The target is a bacterial carrier domain-containing protein: MTDAQKTAALEIMDLFKQAIWEVDQKQLDDLELNHQISSLGIDSVAMLEVIGFLEDELEIHLPDEMLANVKTVGDLAMAVSKVRAAA

The starting binder is an antibody Fv: VH: EVQLVESGGGLVQPGGSLRLSCATSGYNLKYGAIHWVRQAPGKGLEWVASINRLDGKANYNQRFKGRFTISLDKSKRTAYLQMNSLRAEDTAVYYCASGYGRGFAYWGQGTLVTVSS VL: DIQMTQSPSSLSASVGDRVTITCRASQSLLQYGRNRLHWYQQKPGKAPKVLISYATTLQSGVPSRFSGSGSGTDFTLTISSLQPEDFATYYCQHGFSSSRTFGQGTKVEIK

The two are predicted to dock like this:
């Protein structure tokens, strides 16, 4: 990961944390890029709302195929970056 | 506490220019897109423009036909609205607003722009 | 361009009345399973306040007498029992794609 890619990923992680707060009122202060999304204590319905929040704010669409490959916070950040670069 | 503070409003003659500023502060508003929304006296709300704070991409209400330009200074956490070729019908309170995709949850107090001879 | 039409433009009502305000979009606002429609309240001299997001989701701190319904092109804001502090102008607003448009507003006045 280049320095620029890491900076972009950290910014997307901060937005992801804010989305979780706005959707589920859960504050994740110590989130890191290598953390598993499945371990955050967010149910699948709430997580769909969080993804939609990101899509709306960033004006992107994350295809189901791409989301299926996302395991970590960093994976999500890279998926978002990839879609934004293609837009 | 989250804050958006507009400034730069005032009286200007038709054909003139003004630059409005929207300074943002607070953890919860670091990355949300910044929007400008205006309201003419006694009239409804009208969306003007937005800027994405991650990549600087701007979107505009086409009604303003390139007379208005939104920009961002990330280091100052401030968005700007450059308004050129102003007309009497541009007289309005100009708000900046933001939110994380769930509508505009955060608003400034507004700044009055009056375009009059 | 998505046009947003509110009805009525104004209404007079008494405290305790049930008030309904409608909003029609010129095309469907349903995108990826959610209606991209938000409701705002604005009092004179103040900035607007978001009441409802995504057509039906009540924002934190907003009284439960406010509710939103509808899908696609037709949306309704309901105030179940009007209170003195609810006399204001109400706006719908789409968040579809990269543009935003407000309805023309509905002024709710005391009878």

The site is largely helical and strongly acidic, with D14, E22, D56 and E57 alongside the hydrophobic L15 and F53. The heavy chain spans E11 to E22 and reaches E57, E59 and R84, while the light chain meets G52, D56 and H61. Antibody residues carry H: or L: and are numbered sequentially along each chain; target residues have no prefix. All structures and binding effects here come from computation, not experiment.

## Mutant 1: H:N28D + H:Y31F

Both mutations are in CDR-H1, where H:N28 grazes Q18 and H:Y31 packs against and hydrogen-bonds to D14. The pair is predicted to destabilize the complex. No reliable pose emerges, so we can only suspect the added negative charge near an acidic surface, or the missing hydroxyl.

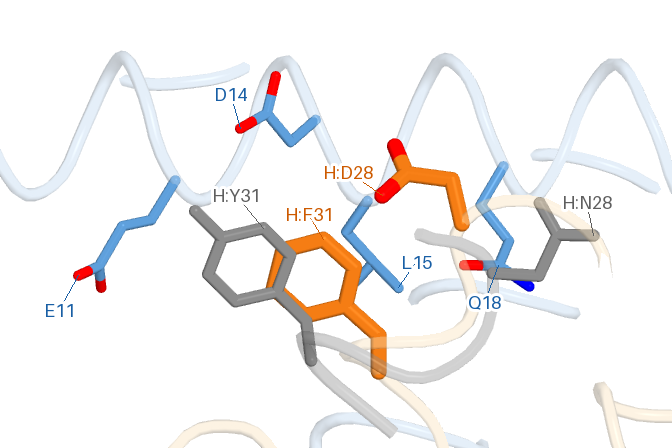
H:N28D + H:Y31F near E11, D14, L15 and Q18, with old side chains gray, new ones orange and target residues blue. Dashes in these pictures mark polar contacts in a single prediction; the description keeps to bonds found in a majority of the models.

## Mutant 2: L:Y32R

L:Y32, in CDR-L1, rests against H61. Arginine here is predicted to stabilize the complex greatly, making this the best design so far. It lies along L48, I51, G52 and E55, forms salt bridges with E55 and D64, and hydrogen-bonds to the L62 backbone. The fit probably works because its aliphatic stem covers nonpolar surface while its charged tip reaches the carboxylates. Elsewhere, H:R102 gains a salt bridge to E22, and H:Y100 leaves L15 and F53.

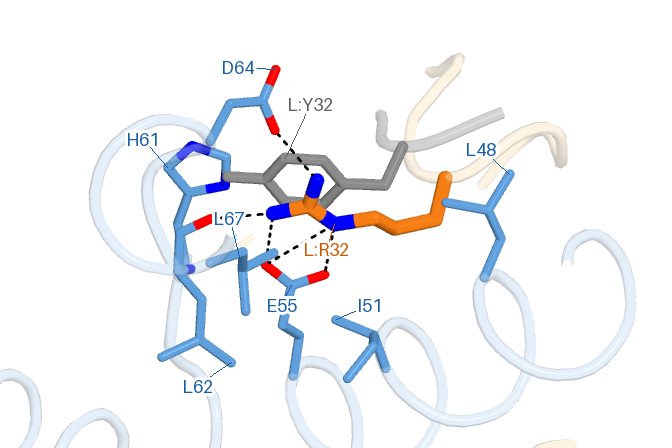
L:Y32R among L48, I51, E55, H61, L62 and D64, with the old binder laid onto the new pose.

## Mutant 3: H:G101T

In CDR-H3, H:G101 makes a backbone hydrogen bond to E57. A large destabilization is predicted for threonine. That bond survives, but those from H:S50 to E59 and from L:R100 to the D56 backbone disappear, perhaps because the loop, as it stands, must adjust to a branched residue.

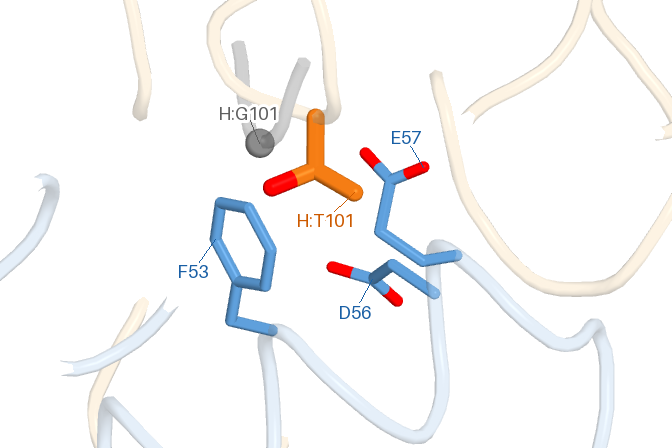
H:G101T beside F53, D56 and E57.

## Mutant 4: H:Y31F + H:G101T

Here the same replacement of the E57-bonded glycine accompanies removal of the hydroxyl from H:Y31, which now packs on E11, D14 and L15. The complex is predicted to be much less stable. Phenylalanine keeps those contacts and threonine packs against D56 and E57, but hydrogen bonds to E59, H61 and G52 are lost elsewhere. Judging from mutant 3, threonine could account for the drop.

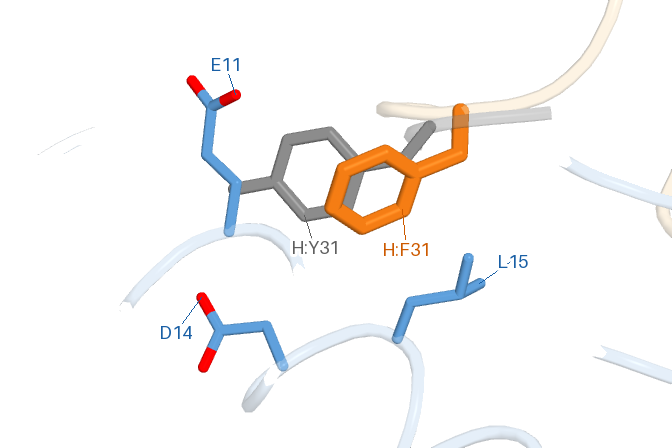
H:Y31F against E11, D14 and L15.

## Mutant 5: H:Y31F + H:K57R + H:G101T

To those two mutations this adds one at H:K57, a CDR-H2 residue touching A87. The trio is predicted to destabilize the complex relative to the best design so far. H:R57 bonds to the L58 backbone but sits near the like-charged R84. H:F31 retains only L15, and H:Y100 loses Q18 and E22, any of which may contribute.

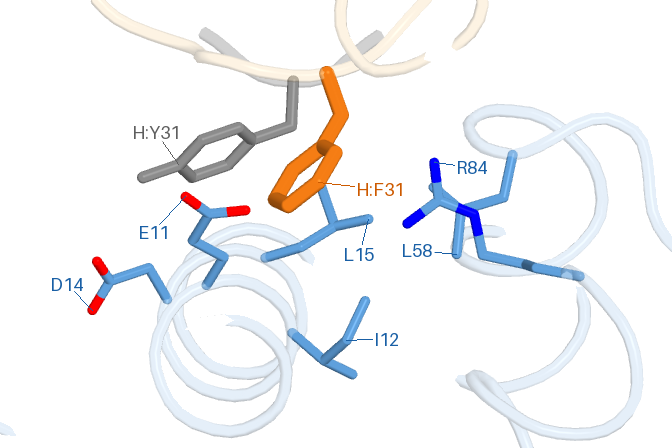
H:Y31F, with E11, D14, L15, L58 and R84 drawn.

## Mutant 6: H:L29I + H:G101R

H:L29, in CDR-H1, has no steady target contact, while H:G101 holds E57 through its backbone. The prediction is a less stable complex. H:R101 keeps that bond, packs on F53 and pairs with E22, but H:R102 loses its own bridge to E22. The new charge seems merely to displace its neighbor.

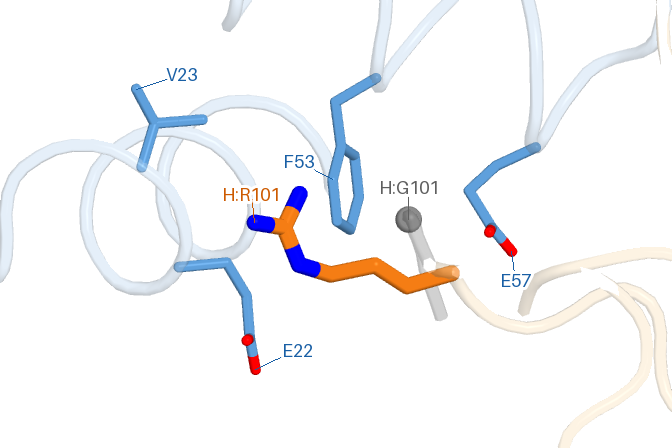
H:G101R near E22, V23, F53 and E57.

## Mutant 7: L:R32G + L:Y54F

L:R32 bridges E55 and D64, and L:Y54, in CDR-L2, hydrogen-bonds to D56. Changing both is predicted to destabilize the complex severely, and the pose becomes uncertain. Losing the arginine is the likelier cause, given mutant 2, though the hydroxyl may matter too.

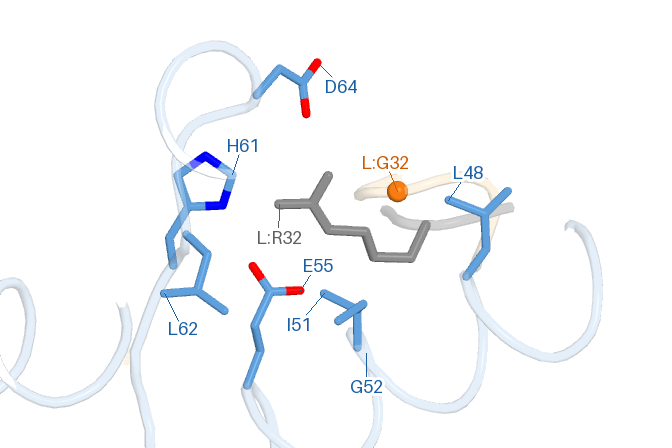
L:R32G near L48, I51, E55 and D64, with the variant laid onto the earlier design's pose.

## Mutant 8: H:L29I

This time H:L29, which makes no lasting contact, changes alone. Predicted stability is essentially unchanged, although isoleucine touches D14 and Q18, and the mutation is not kept. This points to H:G101R as the liability in mutant 6.

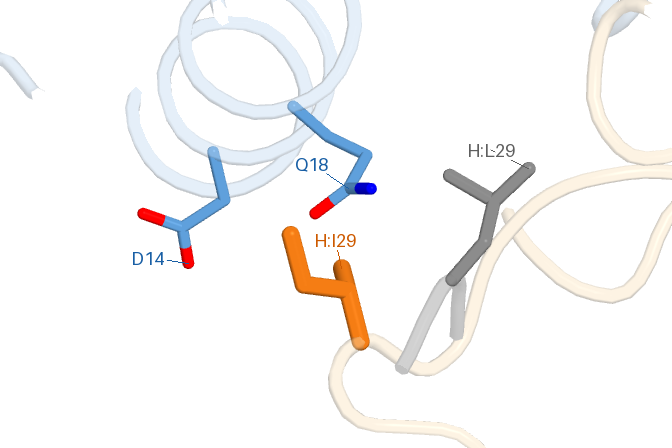
H:L29I beside D14 and Q18, with the old binder laid onto the new pose.

## Mutant 9: H:Y31R + H:L54Y + H:N59D

H:Y31 covers E11, D14 and L15. In CDR-H2, H:L54 packs on E11 and L58, and H:N59 brushes E59. Together the mutations are predicted to destabilize the complex sharply. The pose shifts: H:R31 meets L15 and Q18, H:Y54 lies on R84, and the salt bridge from H:D55 to R84 breaks. H:D59 makes no steady contact, possibly repelled by E59, but the three effects cannot be separated.

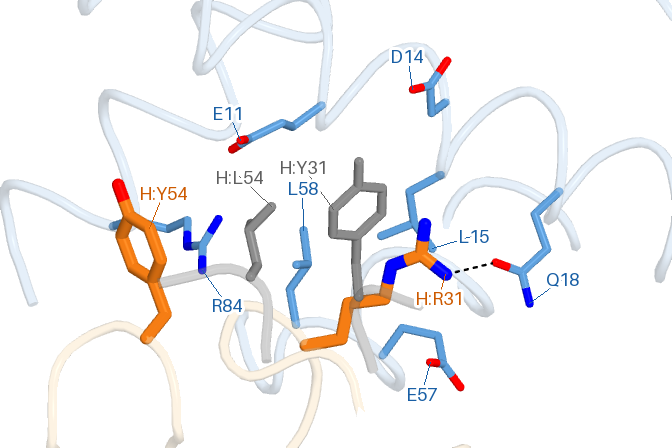
H:Y31R + H:L54Y, with E11, D14, L15, Q18, L58 and R84.

## Mutant 10: H:K57R + H:G101T + H:G103I

H:K57 touches A87, H:G101 bonds to E57, and H:G103, also in CDR-H3, has no steady contact. This combination is predicted to stabilize the complex strongly and becomes the best design so far. H:R57 engages E59, H:T101 keeps the E57 bond and packs on F53 and D56, H:Y100 regains F53, and H:R102 trades E22 for D56.

H:I103 stays off the target. Since threonine fared poorly in every mutant without it, isoleucine may shape the loop to accommodate H:T101, but it is never tested alone.

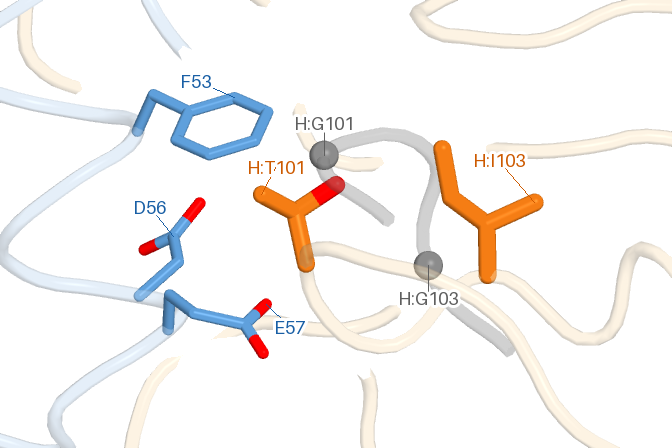
H:G101T + H:G103I near F53, D56 and E57.

## Mutant 11: L:S99T

L:S99 sits in CDR-L3 without a regular target partner. Threonine is predicted to leave stability about the same and is not carried forward. It makes no steady contact either, so the extra methyl apparently has little to do.

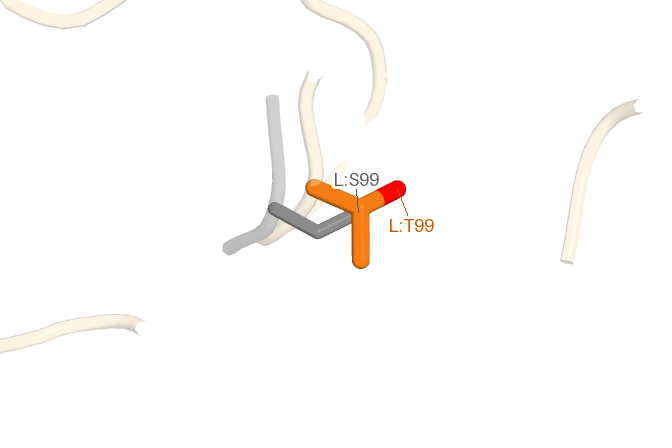
L:S99T, with no target residue close enough to draw.

## Mutant 12: H:N52I + H:T101S + L:R32L

H:N52, in CDR-H2, bonds to the E57 backbone, H:T101 packs on F53 and D56, and L:R32 pairs with E55 and D64. A steep loss of stability is predicted. H:I52 packs on E59 but drops the hydrogen bond, and H:S101 leaves F53. L:L32 still covers L48, I51 and G52 but has no polar contacts, suggesting that packing alone is insufficient there, though all three mutations may contribute.

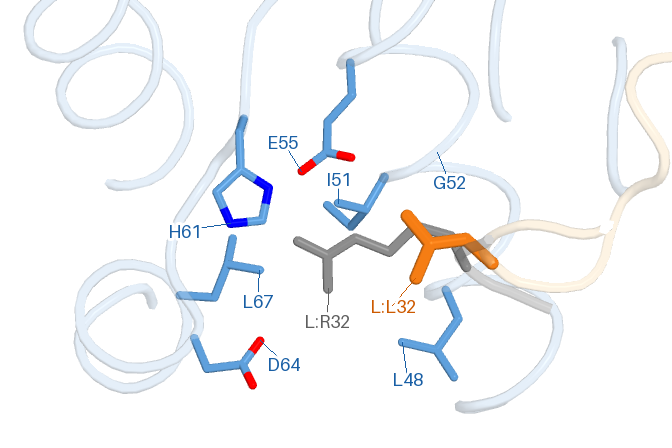
L:R32L facing L48, I51, G52, E55 and D64.

## Mutant 13: L:R36K

In CDR-L1, L:R36 forms a salt bridge with D56 and a hydrogen bond to the G52 backbone. Lysine is predicted to destabilize the complex. It keeps only the salt bridge, probably because its compact amine cannot span both partners as a guanidinium can.

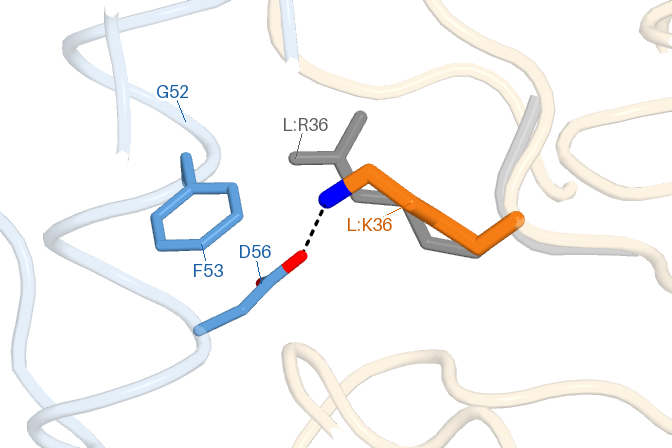
L:R36K beside G52, F53 and D56.

## Mutant 14: H:K30I + H:N52Q + H:R102K

H:K30, in CDR-H1, pairs with D14, H:N52 bonds to the E57 backbone, and H:R102 grips D56. The net predicted effect is negligible, and none of the mutations is retained. H:I30 loses D14, while H:Q52 hydrogen-bonds to E59 and H:K102 forms a salt bridge with it, still packing on D56. Gains and losses may simply cancel.

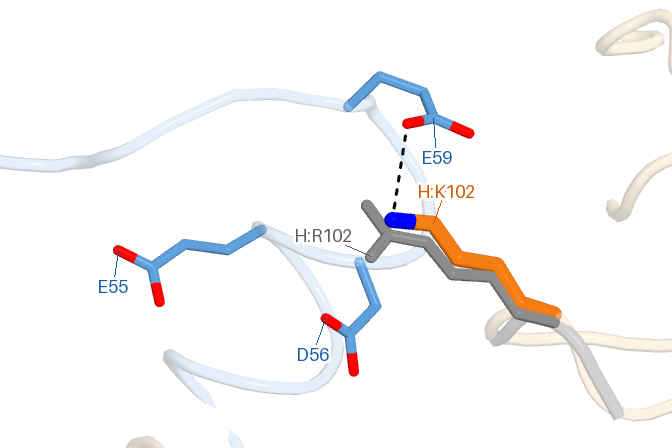
H:R102K near E55, D56 and E59.

## Mutant 15: H:Y31F + L:Q31R

H:Y31 now packs on D14 and L15 and hydrogen-bonds to D14, while L:Q31, in CDR-L1, only skims E55. The pair is predicted to stabilize the complex and is kept. H:F31 preserves the packing without the hydrogen bond, and L:R31 adds a salt bridge to D56. That bridge is the more plausible source of the gain, although neither mutation is isolated.

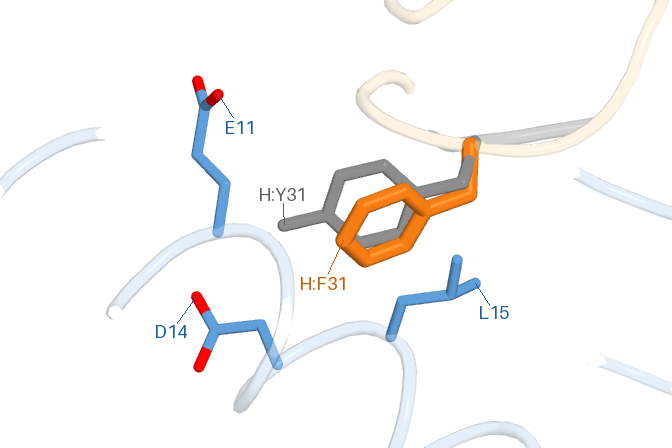
H:Y31F against E11, D14 and L15.

## The overall best design

Mutant 15 is the overall best, with a confidently modelled interface and much greater predicted stability than the start. It carries H:Y31F + H:K57R + H:G101T + H:G103I + L:Q31R + L:Y32R.

Its sequence is: VH: EVQLVESGGGLVQPGGSLRLSCATSGYNLKFGAIHWVRQAPGKGLEWVASINRLDGRANYNQRFKGRFTISLDKSKRTAYLQMNSLRAEDTAVYYCASGYTRIFAYWGQGTLVTVSS VL: DIQMTQSPSSLSASVGDRVTITCRASQSLLRRGRNRLHWYQQKPGKAPKVLISYATTLQSGVPSRFSGSGSGTDFTLTISSLQPEDFATYYCQHGFSSSRTFGQGTKVEIK

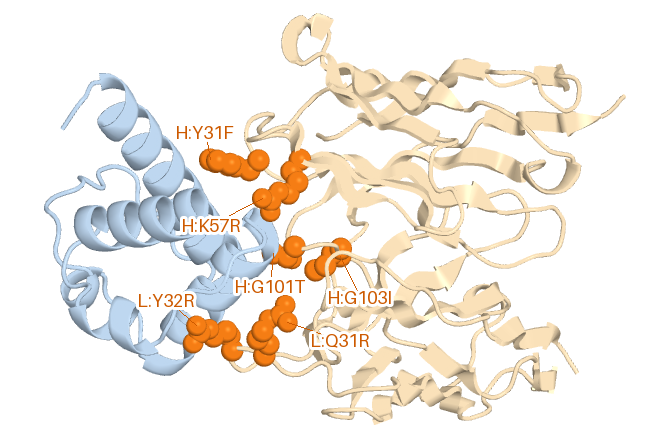
The whole final complex, with the target pale blue, the binder pale orange and side chains that differ from the start as orange spheres.

The predictions favor long, positive side chains placed where they reach specific carboxylates. The clearest case is L:R32, which packs along L48, I51 and G52 and bridges E55 and D64. L:R31, L:R36 and H:R102 converge on D56, with arginine preferred to lysine at L:36. Aromatic rings at H:31 and H:100 cover L15 and F53 respectively, H:N52 and the H:T101 backbone hold E57, and H:D55 pairs with R84.

They disfavor threonine at H:101 outside its combination with H:R57 and H:I103, and an arginine there that competes with its neighbor. Designs that strip the charge from L:32 or add aspartate at H:28 or H:59 also fare poorly, although those mutations appear only alongside others.